# Binder mutations against an Aphidomorpha gamma-glutamylcyclotransferase family protein

Target, a gamma-glutamylcyclotransferase family protein from Aphidomorpha: MEPVFVYGTLKHNQPNNYHLNDSKNGCAVFKSSANTLQKYPLVISTKYNIPFLLLKEGTGYEINGEIYEVDAKMLAFLDEFENHPDFYNRLKTKVKLQNEDVIDCWVYFLPNYPDNYLELPYFDNYDSYGEHKLPYVTRYQRDPDDKLWFPNWGNFSS

Starting minibinder: DDDDDDDDDMSEEEKEAHELDMQRLKKMKKENKGPIEDLEKMIEEAKSYLKKNKDDDSEDYKKAKKLLNMLQYKLFYMLLNFSFGQ

Backbone model:
């Protein structure tokens, strides 16, 4: 079993949590809430309001999240789900429990991102239904032929 | 009132659709492996040029920086579009 820290749509009461409870994907057991020991930028972007945890240590907040102990099958599912290593990188980072204990957990970080993502609002806690009014659009709600566009690629010239 | 089609959880049909979508995205990613590698090489070449040529007022430098930004955005969205969890 490996400790995985989730911070976005995989958390309890968030749109993708059900994947952790699907035995076809493997086994996951909720252990505790926690916060990252280090600061990271958590931003929401694209027309689908996707949360991204940027690999920029020391910027943003200590991120609120949840620790799941997962088996090898579930870890392989999550790697595929997150397109690791091509998109997200799964890395160990320290997280702090409410009792002040510090443990190492696997976390999916976005290592390469558009520079203007650092100018987006930073969050310490992700909630798809939160006050930001940026609800996540799940994949089954999207047109399957729809693609994320570069709607204003030349926008950076000004 | 027992006709509840407002399902808050994923139905079996929706879960099957997601599995097929994961398979489709894996295929698209494989078909684009060459273009992705080409973009990665172009990005590294642009970064190397900018590191070696630090006259940031030159037109060539400004064009290379704009090109690098465009390539990074293109790669980012290509990979995002092939990612199921996003």
């Amino acid at each position: 079993m490996e400790p995985v820290f989730v911070y976005g749509t995989l958390k309890h009461n968030q749109p993708n949590n059900y994947h952790l409870n699907d035995s076809k994907n493997g086994c996951a057991v909720f252990k505790s809430s926690a916060n990252t020991l280090q600061k990271y930028p958590l931003v929401i972007s694209t027309k689908y309001n996707i949360p991204f945890l940027l690999l920029k240590e020391g910027t943003g907040y200590e991120i609120n999240g949840e620790i799941y102990e997962v088996d090898a099958k579930m870890l392989a599912f999550l790697d595929e789900f997150e397109n690791h290593p091509d998109f997200y990188n799964r890395l160990k980072t320290k997280v702090k429990l409410q009792n002040e204990d510090v443990i190492d957990c696997w976390v999916y970080f976005l290592p390469n991102y558009p520079d203007n993502y650092l100018e987006l609002p930073y969050f310490d806690n992700y909630d798809s239904y939160g006050e930001h009014k940026l609800p996540y659009v799940t994949r089954y709600q999207r047109d399957p032929d729809d693609k994320l566009w570069f709607p204003n690629w030349g926008n950076f010239s000004s | 009132d027992d006709d509840d089609d407002d399902d808050d959880d994923m139905s079996e049909e929706e879960k099957e659709a997601h599995e097929l979508d994961m398979q489709r995205l894996k295929k698209m990613k494989k078909e684009n492996k060459g273009p992705i590698e080409d973009l990665e090489k172009m990005i590294e070449e642009a970064k190397s040029y900018l590191k070696k040529n630090k006259d940031d007022d030159s037109e060539d430098y400004k064009k290379a920086k704009k090109l690098l930004n465009m390539l990074q955005y293109k790669l980012f969205y290509m990979l995002l579009n092939f990612s199921f969890g996003q």

All structures and changes in binding described here are computed, and none has been checked by experiment.

## 1. Asp21 to Arg, Leu79 to Val, Gly85 to Met

These binder mutations sharply reduce predicted binding, and the complex cannot be modelled reliably. Originally, Asp21 forms a salt bridge with target Arg139, Leu79 rests against target Asp86 and Phe87, and Gly85 shares a backbone hydrogen bond with target Phe81. Charge reversal beside Arg139 may hurt, but no mutation is isolated. The starting sequence remains the working design.

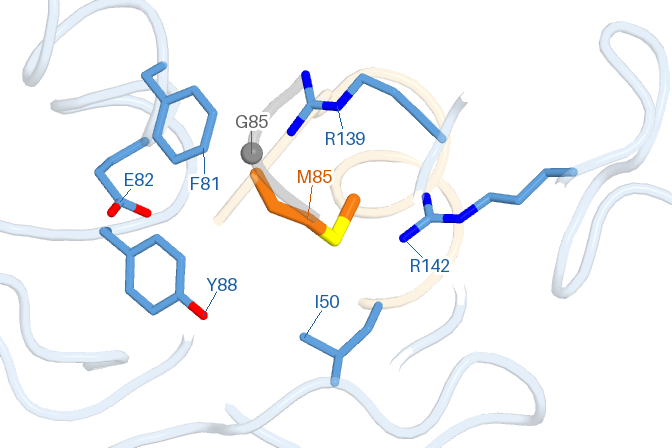
Gly85 to Met near target Phe81, Glu82 and Tyr88, with the old side chain gray, the new one orange and target residues blue. Here and below, any dashes link polar atoms that lie close in one sampled model; a bond that most other predictions lack is treated as absent in the text.

## 2. Met10 to Arg, Arg24 to Ala, Leu79 to Ile

Predicted binding is essentially unchanged. Arg10 loses methionine's contacts with target Tyr18 and Tyr140, Ala24 removes a positive charge near target Arg139, and Ile79 keeps target Phe87 but not Asp86. Gains and losses may cancel, and the mutations are not kept.

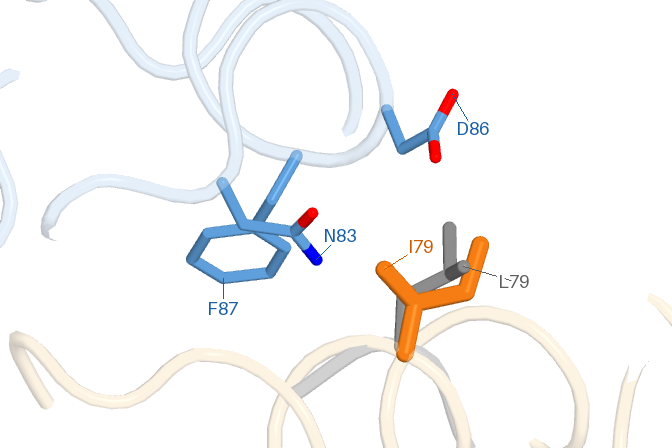
Leu79 to Ile beside target Asn83, Asp86 and Phe87.

## 3. Arg24 to Met

This design underperforms the working design in silico. Removing a like charge near target Arg139 ought to help, but Met24, in helix 2, finds no lasting partner. Packing lost elsewhere, including binder Met22 against target Glu80, may outweigh any relief.

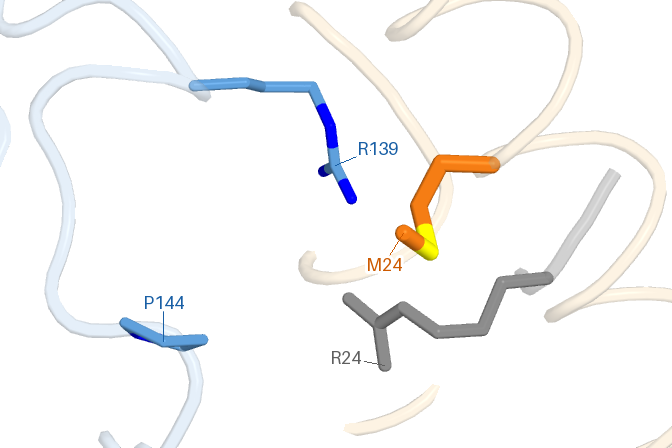
Arg24 to Met near target Arg139 and Pro144.

## 4. Glu14 to Leu, Leu80 to Ala, Gly85 to Lys

Computed binding goes down. Leu14 gains packing against target Tyr18 and Tyr140, and Lys85 forms a salt bridge with target Glu82. However, binder Gln86 loses its hydrogen bond to that glutamate, and Ala80 no longer reaches target Phe52. The individual effects cannot be separated here.

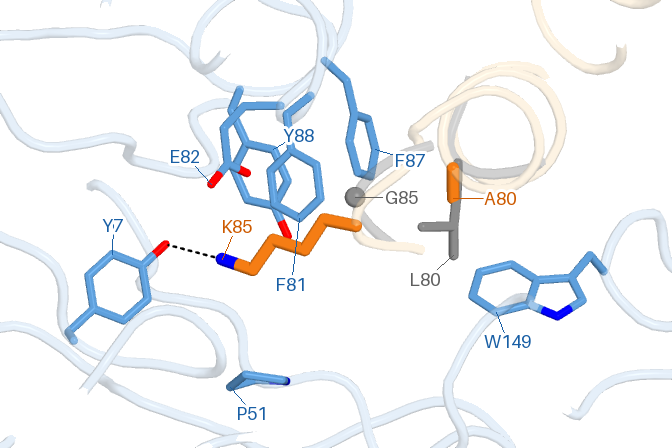
Gly85 to Lys and Leu80 to Ala, with target Phe81, Glu82, Phe87 and Tyr88.

## 5. Leu80 to Ala

With this mutation alone, predicted affinity decreases. Leucine extends from helix 3 to target Phe52 and Phe87, whereas alanine reaches only Phe87, and the binder shifts position. This aromatic patch seems to need a larger nonpolar group.

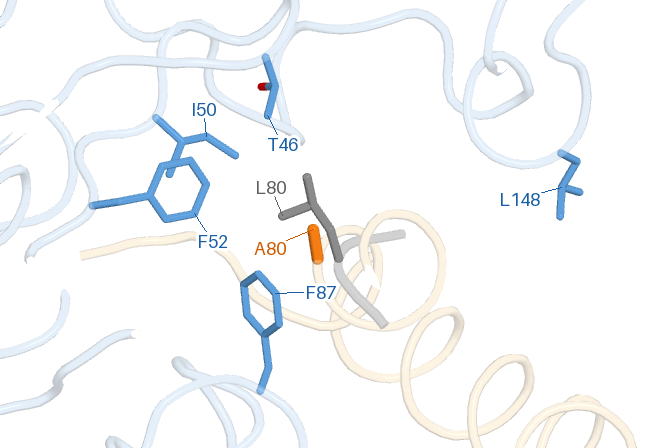
Leu80 to Ala facing target Phe52 and Phe87.

## 6. Tyr77 to Met

The mutant is expected to be a weaker binder. Both side chains contact target Phe150 from helix 3, but flexible methionine may replace a flat ring poorly. In helix 2, binder Met22 also loses contact with target Phe77.

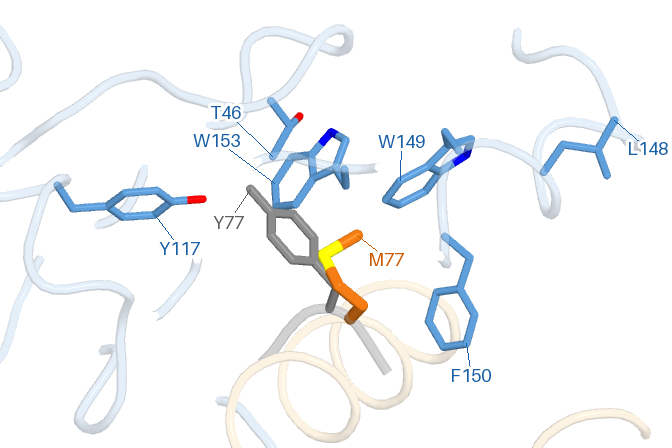
Tyr77 to Met near target Leu148, Trp149 and Phe150.

## 7. Phe76 to Ser

Computed binding falls steeply, leaving no dependable model of the complex. From helix 3, Phe76 sits among target Phe52, Phe87, Leu110, Tyr113, Pro114 and Tyr117. Small, polar serine presumably leaves this hydrophobic pocket unfilled, which suggests that the ring anchors the interface.

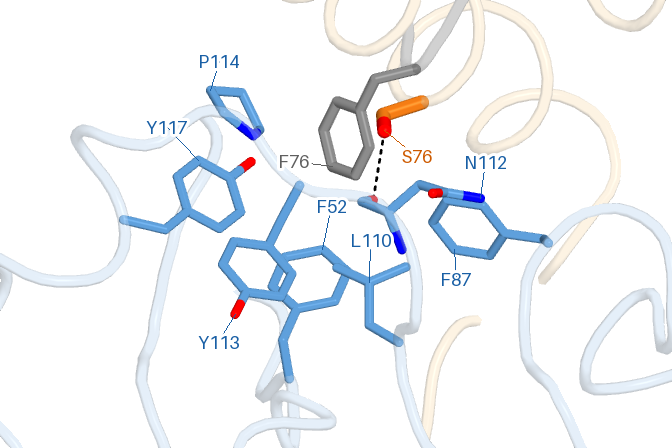
Phe76 to Ser amid target Phe52, Phe87, Leu110, Tyr113, Pro114 and Tyr117.

## 8. Phe82 to Pro, Phe84 to Tyr, Gln86 to Tyr

Predicted binding is reduced. Pro82, at the end of helix 3, reaches target Tyr48. In the tail, Tyr84 trades target Phe81 and Arg139 for Glu80 and Asn83, while Tyr86 lacks glutamine's hydrogen bond to target Glu82. The binder moves and its Asp21 salt bridge breaks, so the new contacts may come at the expense of helix 2.

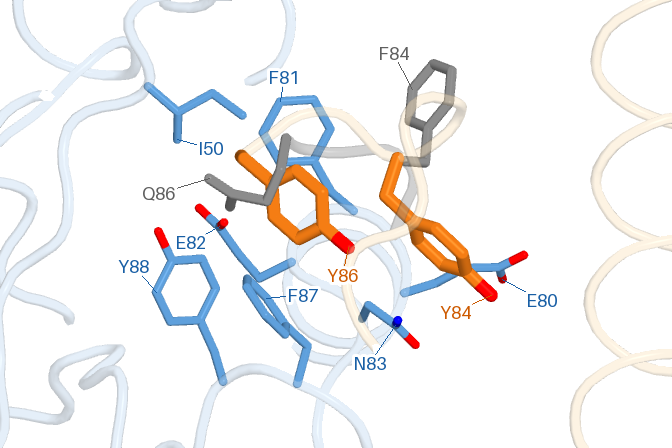
Gln86 to Tyr and Phe84 to Tyr, with target Glu80, Phe81, Glu82 and Asn83.

## 9. Asp8 to Tyr, Met10 to Val, Lys26 to Arg

Predicted affinity increases, and this becomes the working design. Position 8, in helix 1, has no persistent target contact before or after. Val10 retains target Tyr18 but releases Tyr140, which binder Ala17 now meets. Arg26 preserves the salt bridge to target Glu80, and its guanidinium group may pair well with the carboxylate, but no single mutation can be credited.

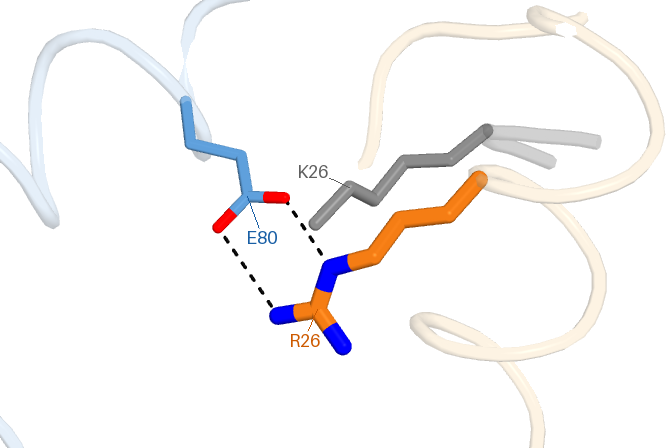
Lys26 to Arg beside target Glu80.

## 10. Asp6 to Phe, Lys29 to Arg, Tyr77 to Trp

Against the new working design, computed binding goes down. Position 6 remains without a stable partner. Arg29 keeps the hydrogen bond to target Asn83 and adds one to the target's Glu80 backbone. Trp77 contacts target Thr46 and Leu148, whereas tyrosine in the working design meets Trp149 and Pro151. The larger ring may fit poorly, though its effect is not isolated.

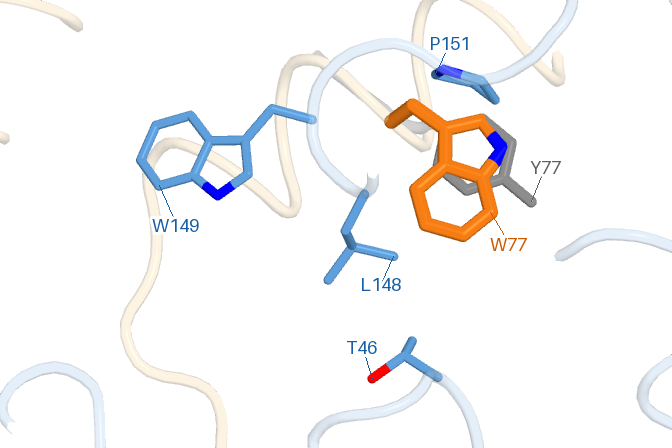
Tyr77 to Trp among target Thr46, Leu148, Trp149 and Pro151.

## 11. Leu80 to His

The histidine variant underperforms in silico. It keeps target Phe87 but exchanges Phe52 for Thr46 and Tyr48, and the binder shifts, losing hydrogen bonds from its Ser83. As with alanine, the loss of nonpolar contact with Phe52 is a plausible cause.

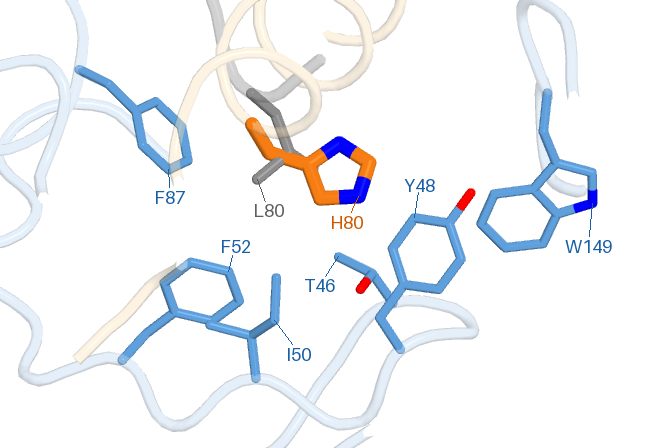
Leu80 to His among target Thr46, Tyr48, Phe52 and Phe87.

## 12. His18 to Leu

Predicted binding is reduced. In helix 2, histidine hydrogen-bonds to target Tyr18 and lies against Tyr140, while leucine contacts target His19 and Phe77 instead. A side chain capable of hydrogen bonding may suit this site better than a purely nonpolar one.

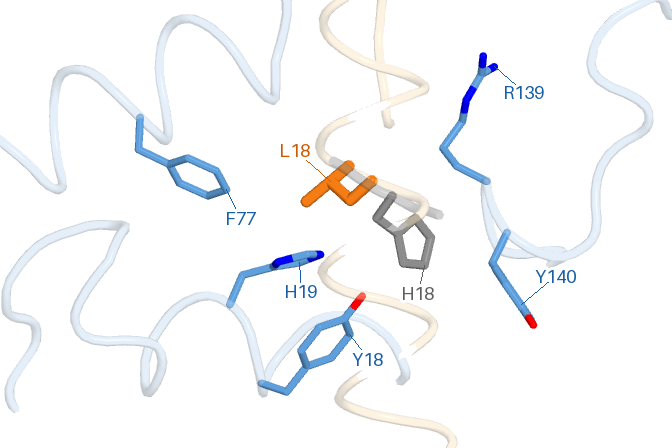
His18 to Leu near target Tyr18, His19, Phe77 and Tyr140.

## 13. Phe82 to Leu

Predicted binding is improved, and Leu82 joins the working design. Both residues only graze target Asn83, and binder Ser83 loses a backbone hydrogen bond to target Arg139, so the contacts do not explain the gain. Leucine may simply favor the helical conformation at the end of helix 3.

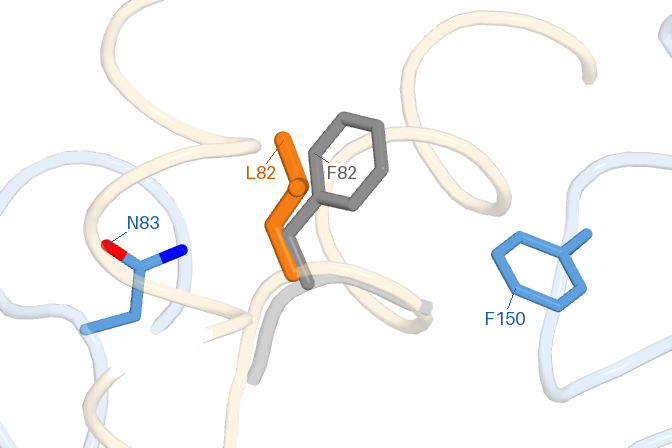
Phe82 to Leu near target Asn83 and Phe150.

## 14. Leu79 to Asn

This design is expected to be a weaker binder than the updated working design. Asparagine still touches target Asp86 and Phe87, and the residue adds hydrogen bonds to target Asn83 and the Asp86 backbone. These apparently do not repay the loss of a hydrophobic side chain against Phe87.

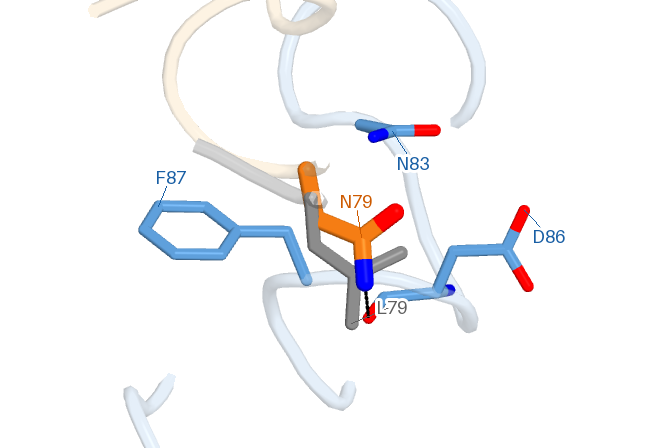
Leu79 to Asn beside target Asn83, Asp86 and Phe87.

## 15. Leu25 to Val, Leu79 to Asn, Leu80 to His

Predicted affinity decreases markedly. Val25 contacts target Arg139 more firmly, Asn79 repeats its hydrogen bonds, and His80 bonds to target Thr46 while abandoning Phe52. The mutations at 79 and 80 are each unfavorable alone, and together they probably make this face of helix 3 too polar for target Phe87.

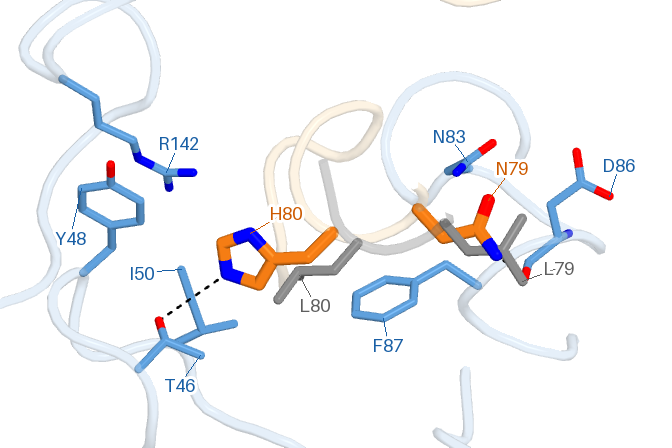
Leu80 to His and Leu79 to Asn, with target Thr46, Tyr48, Asp86 and Phe87.

## 16. Glu40 to Lys, Leu79 to Asn, Asn81 to Glu

Computed binding goes down. Lys40 creates a salt bridge from helix 2 to target Asp86, and Glu81 keeps a hydrogen bond to the target's Leu148 backbone but loses the accompanying packing. Asn79 makes the same contacts as before and could account for the decline by itself.

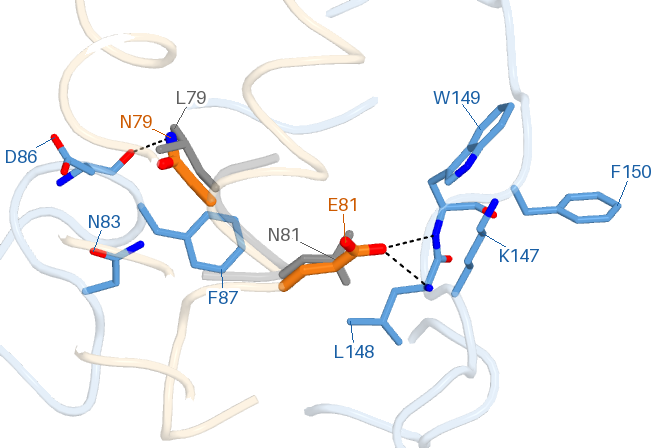
Leu79 to Asn and Asn81 to Glu, with target Asp86, Phe87 and Leu148.

## 17. Lys15 to Met, His18 to Phe, Tyr73 to Trp

The combination underperforms in silico. Trp73 extends beyond target Pro114 to Phe150, Trp153, Gly154 and Phe156. Phe18 contacts target His19, Phe77 and Phe81, where histidine in this working design makes only glancing contacts, but Met15 loses target Tyr18. A broader contact surface is evidently not enough, although the responsible mutation is unknown.

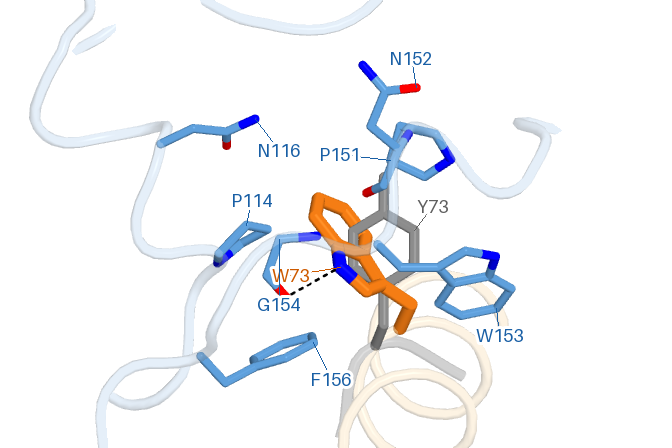
Tyr73 to Trp near target Pro114, Trp153, Gly154 and Phe156.

## 18. Tyr77 to Arg

Predicted affinity decreases. Tyrosine here lies against target Leu148, which arginine scarcely reaches, and neighboring binder Phe76 loses target Tyr113. With the methionine and tryptophan results, this suggests that tyrosine's size and shape suit this nonpolar surface.

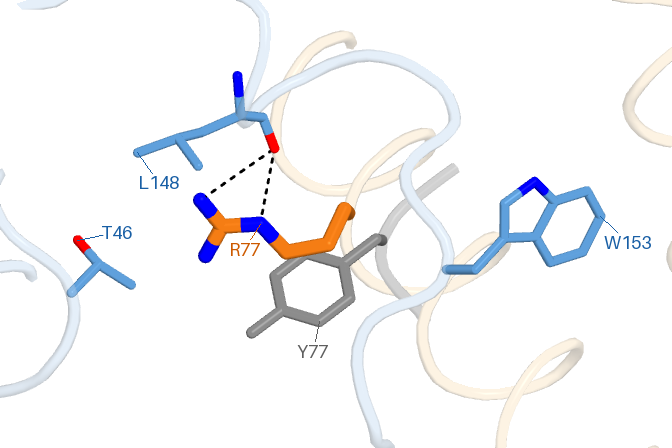
Tyr77 to Arg near target Thr46, Leu148 and Trp153.

## What the predictions favor

The best design is design 13, carrying Asp8 to Tyr, Met10 to Val, Lys26 to Arg and Phe82 to Leu. Its interface is modelled confidently, and it is expected to be a much stronger binder than the starting sequence.

Final minibinder: DDDDDDDYDVSEEEKEAHELDMQRLRKMKKENKGPIEDLEKMIEEAKSYLKKNKDDDSEDYKKAKKLLNMLQYKLFYMLLNLSFGQ

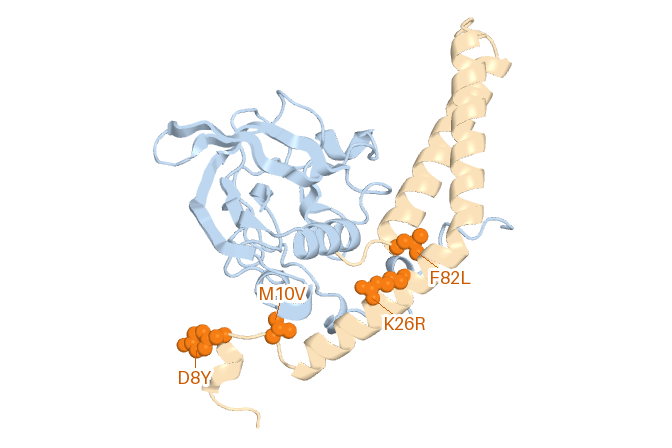
The final complex, with the target pale blue, the binder pale orange and side chains that differ from the start as orange spheres.

The predictions favor a hydrophobic face on binder helix 3, centered on target Phe87. It needs a large nonpolar ring at 76, leucine at 80 to reach target Phe52, and leucine or possibly isoleucine at 79. Tyrosine is preferred at 77, and leucine over phenylalanine at 82.

Around this core, the favored design keeps His18 and pairs Asp21 with target Arg139 and Arg26 with target Glu80. Its tail holds target Phe81 through Phe84 and Gly85, and target Glu82 through Gln86. These charge pairs and tail residues are changed only in combinations, so their individual importance is less certain.

The clearest things to avoid are small or polar side chains at 76, 79 and 80. In these models, extra hydrogen bonds and salt bridges do not make up for lost hydrophobic packing there.